A serine at the start of a helix is the most distinctive residue of this site: in carrier proteins, a serine of this kind holds the phosphopantetheine arm that carries the cargo. The target is a carrier domain-containing protein from Pseudomonadota, and the binder is a 71-residue minibinder. Every structure and every outcome described here was computed, not measured in a laboratory.

Target sequence: MNANQISQIAASVLYLDDVSAIDTGKSLFKEYGMSSLDFVDFTYELKAAANKEFDPDQLWPINTMMNNPSFYAAGAWTDEGRAELVRLFDGHASVPTAPGAEELYALFSVGYVEHRLRAL

Starting binder sequence: SDAVKARAEGYIDEALARLRRELAASSSPEERKELERKITNAQDYQKLVRNPNFRMSEAEAESLRARLAAL

Computed backbone of the complex, before any changes:
């Protein structure tokens, strides 16, 4: 599934008039205002279009990882957690040294989704 | 927020009950596959609402109701 197809789905879910308005490098959460309900609908449409089965937390596993004390403890990412973040983005985006949730949510782009879907 | 989430869970329970009845009554393989996907979508809404870190407004609960009705 390519970035153009993913952008078409994102624009549809977000009620954007023109798919060309979506910069594939910009965050769907922060730049385009994707809500948590929109994210669930987006995942549903992606599964249908890709004919794949996965949970929303497989597409965007940040909350699940932050709930795992091997990855996130005492308000900070562990060394193991940061290594897992680096593997998650697989060179698609630079992981900040001590990333906060807001910084990570800035990485949820159409480009990220295209990358992630290859692994699902 | 707890009362809003309790209402939202009620909307999800009603939608799941409806979808499961439709699935039980369906013999079409294509229809059954689509109903199973809709049930999964409703269960994904349920996971979101049950997340203790998720804050839900009245407007979001009514939006969820509309989204569930469209399934």
């Amino acid at each position: 599934m390519n970035a153009n197809q993913i952008s078409q789905i994102a624009a549809s879910v977000l009620y954007l008039d023109d798919v060309s308005a979506i910069d594939t490098g910009k965050s769907l959460f922060k730049e385009y205002g994707m809500s948590s309900l929109d994210f669930v609908d987006f995942t549903y449409e992606l599964k249908a279009a890709a004919n794949k089965e996965f949970d929303p937390d497989q597409l965007w596993p940040i909350n699940t990882m932050m709930n795992n004390p091997s990855f996130y403890a005492a308000g900070a990412w562990t060394d193991e957690g940061r290594a897992e973040l680096v593997r998650l983005f697989d060179g698609h985006a630079s992981v900040p040294t001590a990333p906060g949730a807001e910084e990570l949510y800035a990485l949820f782009s159409v480009g990220y989704v295209e990358h992630r879907l290859r692994a699902l | 927020s707890d009362a809003v989430k309790a209402r939202a869970e009620g909307y999800i329970d009603e939608a799941l009950a409806r979808l499961r009845r439709e699935l039980a009554a369906s013999s079409s393989p294509e229809e059954r596959k689509e109903l199973e996907r809709k049930i999964t979508n409703a269960q994904d809404y349920q996971k979101l609402v049950r997340n203790p870190n998720f804050r839900m407004s009245e407007a979001e609960a009514e939006s969820l109701r509309a989204r569930l009705a469209a399934l």

The serine is the target's Ser36. Beside it on the same helix lie Leu37 and Val40, which are greasy, Asp38 and Asp41, which are acidic, and then Tyr44 and Lys47. Glu53, Asp55 and Pro56 follow the helix. In the starting model, helix 2 of the binder covered most of this surface. Its Glu34, Arg37 and Asn41 met the target's Tyr44, and Arg37 also paired with Glu53. Binder Tyr45 and Leu48 lay over the greasy patch, while binder Asp44 and Lys47 formed salt bridges with the target's Lys47 and Asp55. The binder's Phe54, in a loop, rested on Ser36. From helix 3, Leu64 covered Leu37, and Arg67 paired with Asp38 and Asp41. This design was the first incumbent.

The first variant, K33N/R37Y/T40W/S63Y, was predicted to be strongly deleterious. In the incumbent, Arg37 was the main contributor of the four, stacked on the target's Tyr44 and paired with Glu53; Lys33, Thr40 and Ser63 only grazed the surface. The variant gave no reliable model of the complex, so its new contacts cannot be read. Tyrosine cannot replace arginine's positive charge opposite Glu53, which may have mattered, but the four mutations cannot be separated. The incumbent stayed.

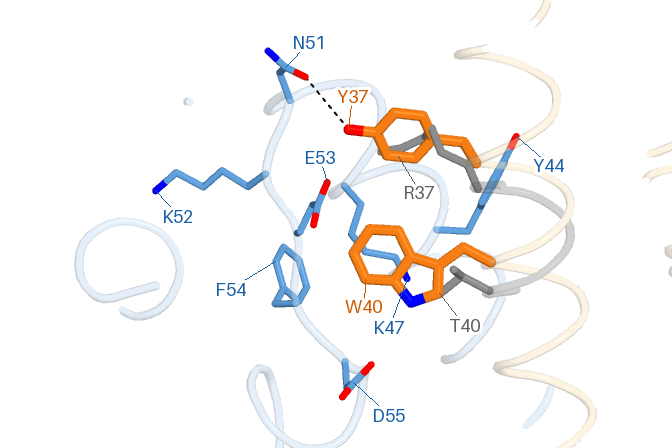
Close-up of R37Y/T40W, with the old side chains in gray, the new ones in orange, and the target's Tyr44, Lys47, Asn51, Lys52, Glu53, Phe54 and Asp55 in blue. The close-ups each come from a single predicted structure, whose polar contacts are dashed; the description keeps to bonds found in a majority of the models.

L64W changed a single residue on helix 3, and predicted binding was greatly reduced. Leu64 had sat against the target's Leu37. The tryptophan kept that contact and added packing and a hydrogen bond to Ser36, and binder Asn51 gained contacts with Asn63, Thr64 and Asn67. In exchange, binder Leu48 left Ser36 and Arg67 lost its salt bridge with Asp38. The much larger side chain probably disturbed its neighbors, so the extra contacts did not amount to a better predicted fit.

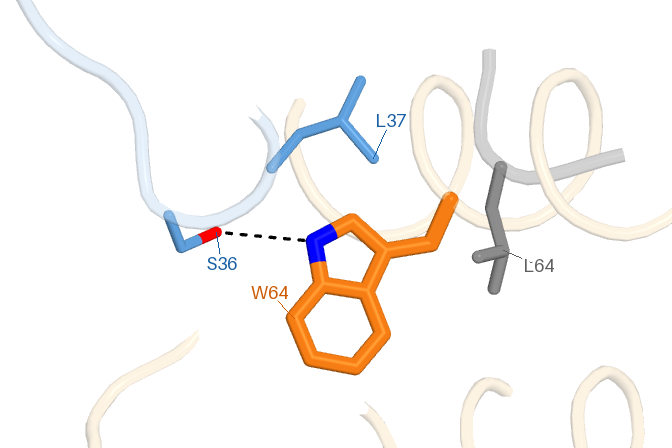
Close-up of L64W beside the target's Ser36 and Leu37.

D44N/F54Q/S63E/L64E was predicted to be deleterious. Asn44 still touched the target's Pro56 but lost the salt bridge with Lys47. Gln54 hydrogen-bonded to Ser36 and Asn63, and Glu64 to Ser35 and the backbone of Leu37, while Glu63 found no lasting partner. Elsewhere, binder Asn41 reached Val40, Tyr45 reached Ser36 but lost its hydrogen bond to Asp41, and Lys47 paired with Asp57. New polar contacts did not rescue the group; adding acids beside an already acidic surface is a plausible cost, though no single mutation can be blamed.

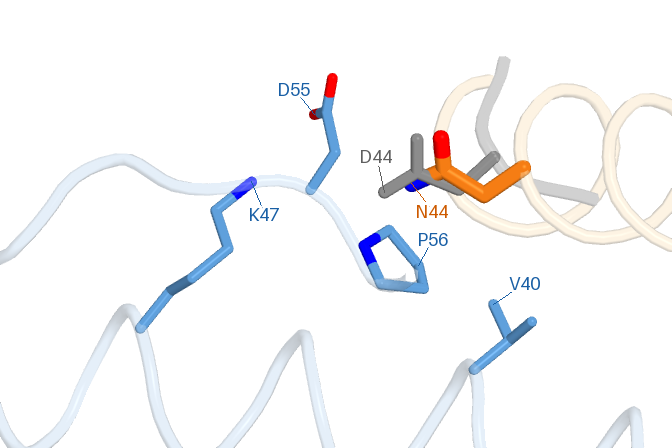
Close-up of D44N, with the target's Val40, Lys47, Asp55 and Pro56.

For K38L/D44E/K47R/S63R, predicted binding was again greatly reduced against the same incumbent. Leu38 settled on the target's Tyr44, which Lys38 had only brushed. Glu44 kept Pro56 and its uneasy closeness to Asp55 but lost the salt bridge with Lys47, and Arg47 lost the one with Asp55. Arg63 gained a salt bridge with Asp38 and contact with Tyr15. The whole binder also shifted on the target, so these differences cannot be assigned to individual side chains.

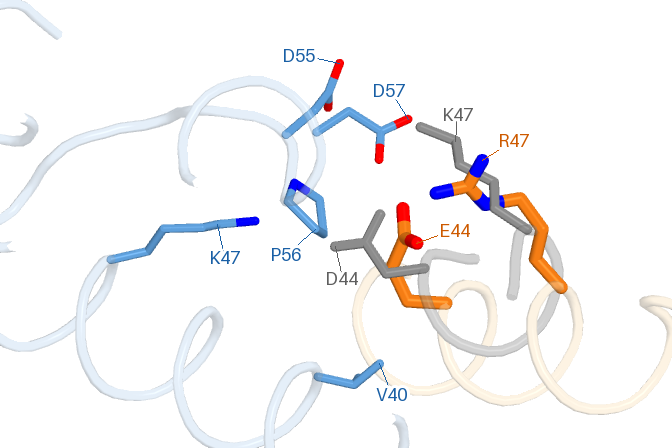
Close-up of D44E/K47R, with the target's Val40, Lys47, Asp55, Pro56 and Asp57.

K47D, on helix 2, left predicted binding about unchanged. The incumbent's Lys47 held a salt bridge with the target's Asp55; the aspartate made no lasting contact at all. That pairing therefore seems to have contributed little to the prediction. The incumbent was kept.

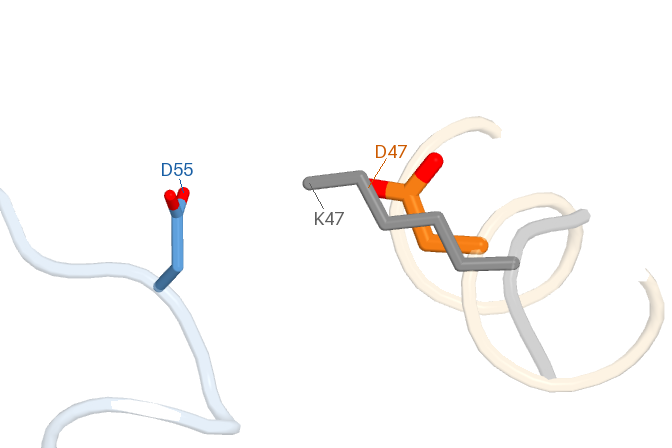
Close-up of K47D near the target's Asp55.

The variant D44E/Y45F/F54I/L64V was predicted to be strongly deleterious. It touched four working positions together: Asp44 at the target's Lys47 and Pro56, Tyr45 at Leu37, Val40 and Asp41, Phe54 at Ser36, and Leu64 at Leu37. No trustworthy model of the complex came out, so what the new side chains did is unknown. Isoleucine and valine are smaller than the residues they replaced and may have covered less greasy surface, but nothing here isolates them from the other two mutations.

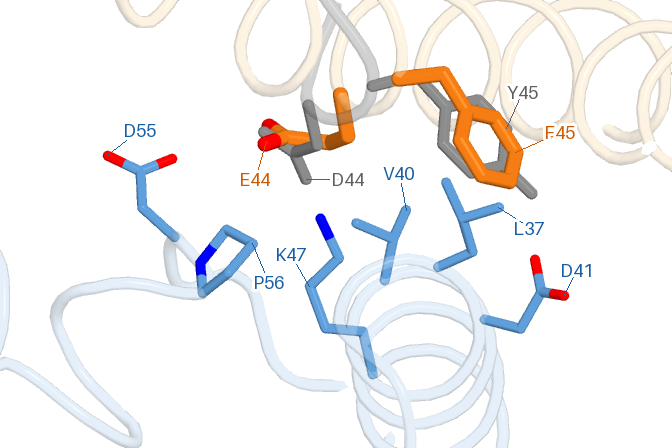
Close-up of D44E/Y45F, with the target's Leu37, Val40, Asp41, Lys47, Asp55 and Pro56.

N41E, in the middle of helix 2, was predicted to be deleterious. Asn41 had leaned on the target's Tyr44, and Glu41 still did. The new carboxylate, however, also sat near the target's Asp41, and repulsion between the two negative charges probably explains the loss.

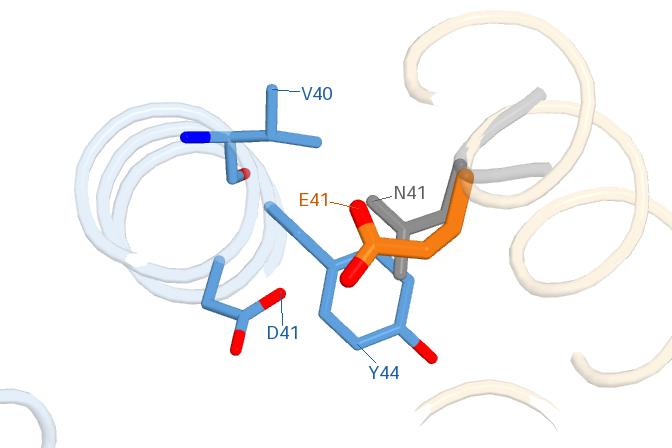
Close-up of N41E, with the target's Val40, Asp41 and Tyr44.

With D44R, predicted binding fell by a large margin. Asp44 had paired with the target's Lys47 and touched Pro56, despite lying close to the acidic Asp55. Arg44 lay against Tyr44 and Lys47 instead, giving up Pro56. The swap turned an attraction to Lys47 into a likely repulsion between two positive charges.

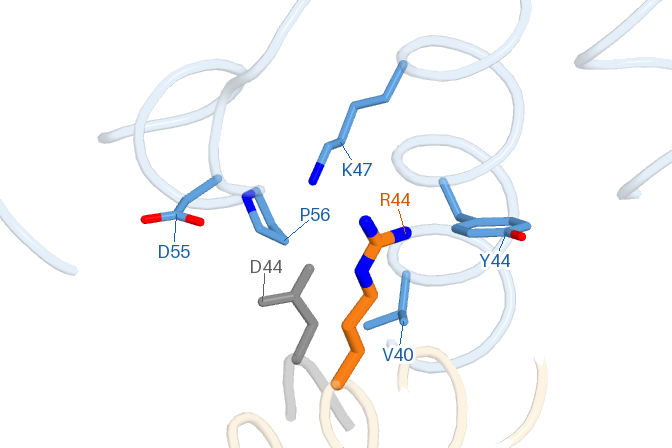
Close-up of D44R, with the target's Val40, Tyr44, Lys47, Asp55 and Pro56.

N41H returned to the middle of helix 2 and was predicted to be beneficial. Where Asn41 had touched only the target's Tyr44, His41 kept that contact, packed against Asp41 as well and hydrogen-bonded to it. An aromatic ring that can also hydrogen-bond appears to suit a spot shared by a tyrosine and an aspartate. This variant became the incumbent.

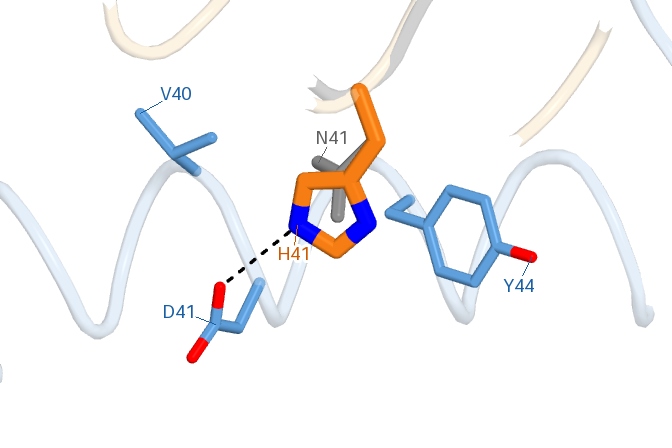
Close-up of N41H, with the target's Val40, Asp41 and Tyr44.

N51T, in the loop after helix 2, was predicted to be neutral. Asn51 had made only a glancing contact with the target's Asn63, and Thr51 made none that lasted. Other contacts moved in both directions: Arg37 packed against Tyr44, while Leu48 left Leu37 and Arg67 lost a hydrogen bond to the Leu37 backbone. The design with His41 remained the incumbent.

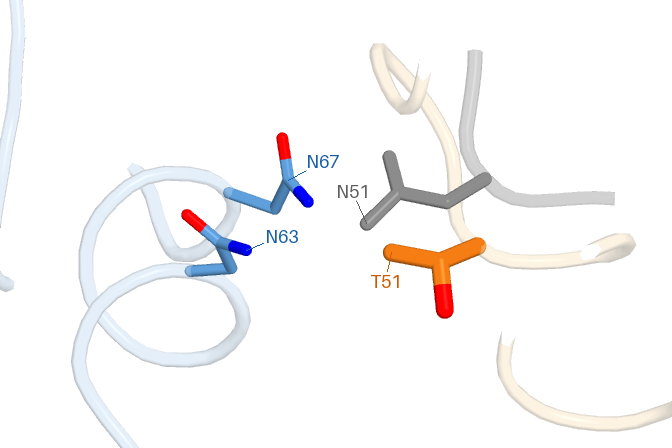
Close-up of N51T, with the target's Asn63 and Asn67.

L48F was predicted to be deleterious. The incumbent's Leu48, on helix 2, covered the target's Ser36 and Leu37. Phe48 stayed on Ser36 but exchanged Leu37 for Phe39 and Val40, and His41 lost its packing against Asp41. The bulkier ring probably fitted this crowded spot less well than leucine did.

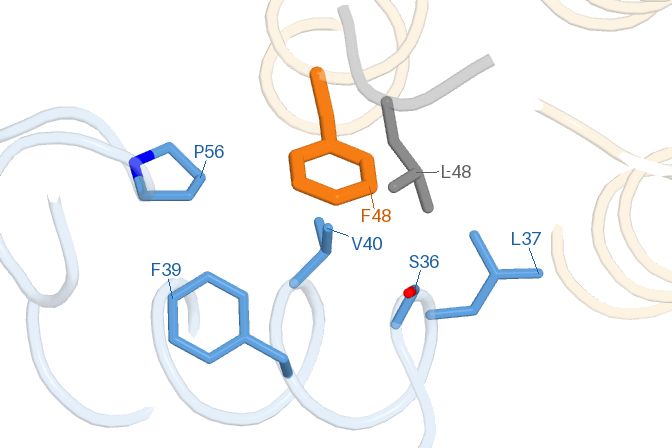
Close-up of L48F, with the target's Ser36, Leu37, Phe39, Val40 and Pro56.

Y45F removed one hydroxyl group from helix 2, and predicted binding was improved. Tyr45 had covered the target's Leu37 and Val40 while packing against and hydrogen-bonding to Asp41. Phe45 gave up both contacts with Asp41 and kept the two greasy ones. A plain ring probably suits Leu37 and Val40 better, enough to outweigh the lost hydrogen bond. The variant, carrying His41 and Phe45, became the incumbent.

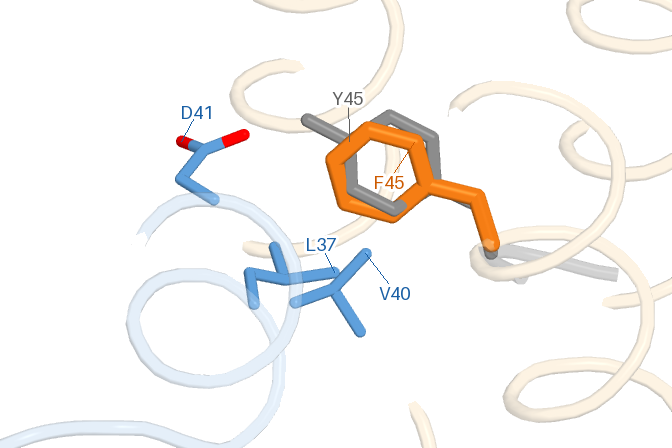
Close-up of Y45F, with the target's Leu37, Val40 and Asp41.

E36Q/N51D/N53F/F54Y, mostly in the loop between helices 2 and 3, was predicted to be beneficial. Residue 36 made no lasting contact before or after. Asp51 gained hydrogen bonds to the target's Asn63 and Asn67 and packed on Asn63. Phe53 replaced a hydrogen bond to Asn67 with packing against Met66, Asn67 and Tyr72, and Tyr54 stayed on Ser36 as Phe54 had. The broader loop contact is a likely reason for the gain, but the four mutations were not tested apart. All four were carried forward in the new incumbent.

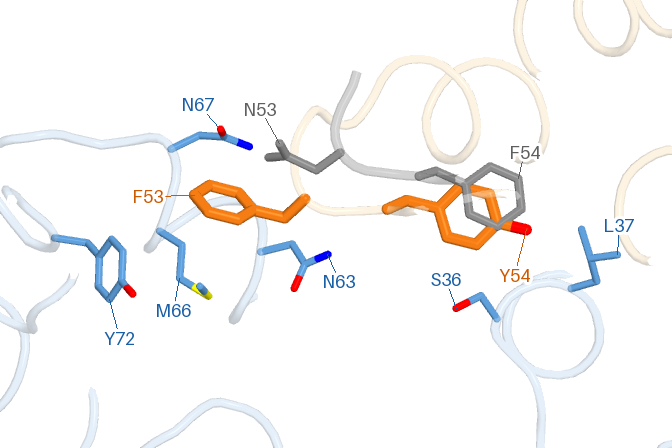
Close-up of N53F/F54Y, with the target's Ser36, Leu37, Asn63, Met66, Asn67 and Tyr72.

H41N restored the original asparagine in this improved background and was predicted to be deleterious. His41 had packed against the target's Val40, Asp41 and Tyr44 and hydrogen-bonded to Asp41; Asn41 kept only Tyr44. Arg37 also lost its hydrogen bond to Tyr44. The smaller side chain, without a ring, probably covers too little here, in keeping with the earlier comparison at this position.

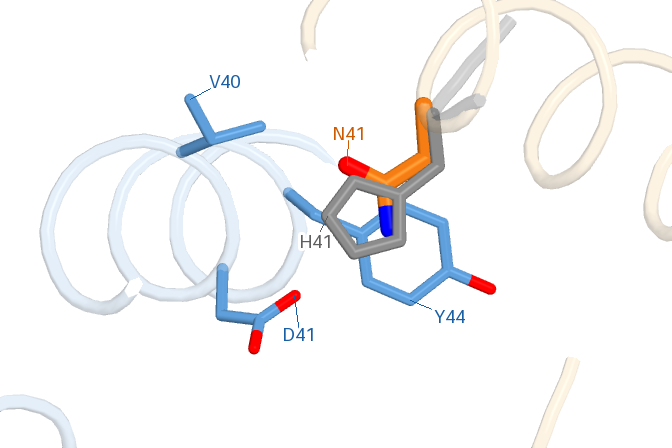
Close-up of H41N, with the target's Val40, Asp41 and Tyr44.

E60S, on helix 3, left predicted binding about unchanged. Both glutamate and serine merely skimmed the target's Leu37. The salt bridge between binder Lys47 and Asp55 disappeared without a clear penalty, as it had with K47D. The incumbent did not change.

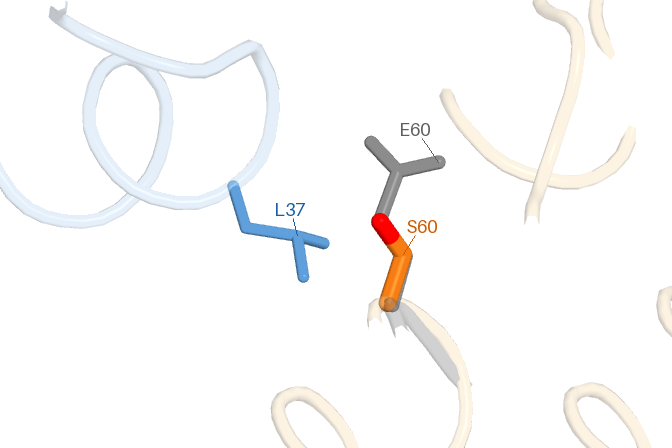
Close-up of E60S near the target's Leu37.

R37E/K47I/F53D/S63Q was predicted to be strongly deleterious. Arg37 had packed on the target's Tyr44 and hydrogen-bonded to its side chain and backbone; Glu37 kept only the packing. Ile47 rested on Asp55 in place of a salt bridge, Asp53 hydrogen-bonded to Asn67 but lost Met66 and Tyr72, and Gln63 touched Leu37 as faintly as Ser63 had. Glu34 lost its hydrogen bond to Tyr44, and His41 left Val40 and Asp41, although Arg67 gained a hydrogen bond to the Leu37 backbone. Fewer positive charges and more negative ones are a poor match for the acids around this site, but the contributions cannot be separated.

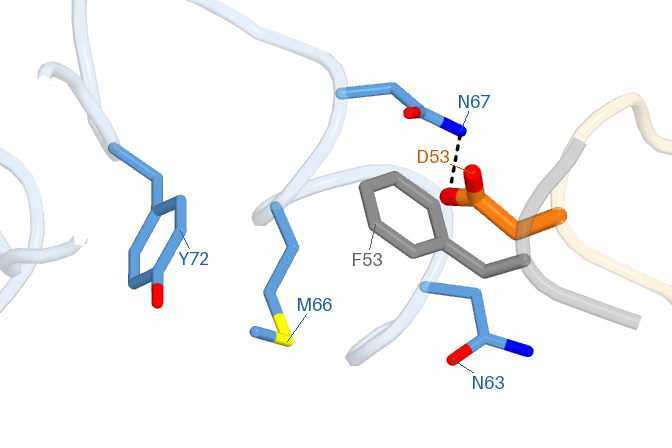
Close-up of F53D, with the target's Asn63, Met66, Asn67 and Tyr72.

K38L, on helix 2, was predicted to be neutral. Lysine and leucine alike made only slight contact with the target's Tyr44, and His41 lost its packing on Val40. A position this marginal seems to have little influence, whether charged or greasy. The incumbent stayed in place.

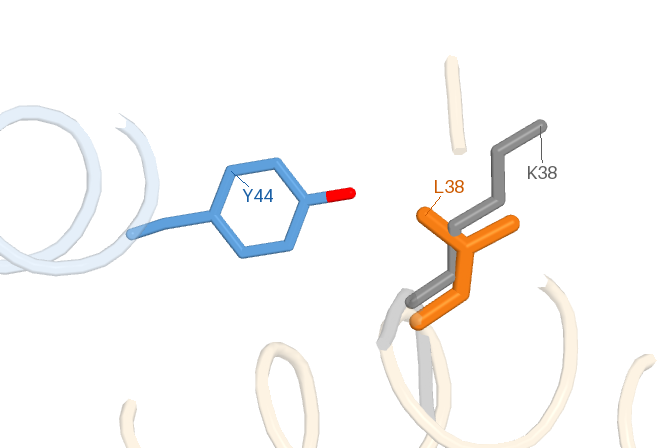
Close-up of K38L near the target's Tyr44.

The overall best design was therefore the one carrying E36Q/N41H/Y45F/N51D/N53F/F54Y, and its predicted binding was far better than that of the starting design.

Final binder sequence: SDAVKARAEGYIDEALARLRRELAASSSPEERKELQRKITHAQDFQKLVRDPFYRMSEAEAESLRARLAAL

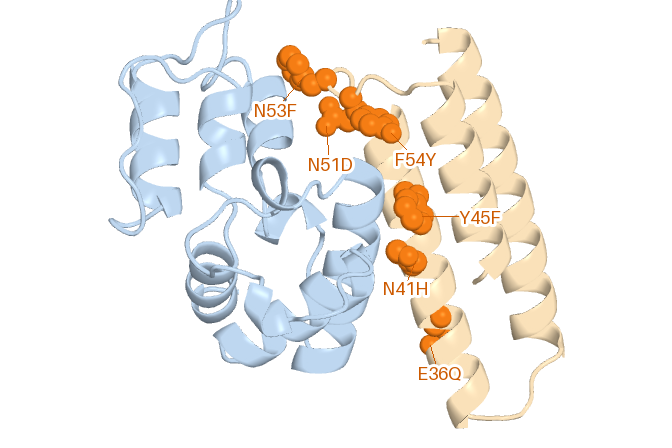
The whole final complex, with the target in pale blue, the binder in pale orange, and the side chains that differ from the start as orange spheres.

The predictions favor a binder whose second helix lies along the target's Leu37, Val40, Asp41 and Tyr44. Position 41 has the clearest lesson: histidine was favored over asparagine in both backgrounds, and glutamate, close to the target's Asp41, was disfavored. Position 45 favors phenylalanine, a flat greasy ring without a hydroxyl. Positions 48 and 64 favor leucine; the single changes to phenylalanine and tryptophan, respectively, were unfavorable, so larger is not better there. Position 44 wants a negative charge facing the target's Lys47, and arginine should be avoided; aspartate is the safer choice, since glutamate appeared only in groups that lost.

Other lessons are less certain. Arginine at 37 makes rich contacts with Tyr44, and both variants that replaced it fared badly, but always alongside other mutations. In the loop, aspartate at 51, phenylalanine at 53 and tyrosine at 54 are favored as a set, reaching Asn63, Met66, Asn67, Tyr72 and Ser36; their separate shares are unknown. Glu34 and Arg67 were never varied, so their value is inferred only from their contacts with Tyr44 and with Leu37, Asp38 and Asp41. Positions 38, 47 and 60 tolerated the single changes tried, which makes them reasonable places to adjust other properties. Overall, the predictions favor snug greasy contacts on Leu37 and Val40, charges opposite to those they face, and no oversized side chains or added acids near the target's aspartates.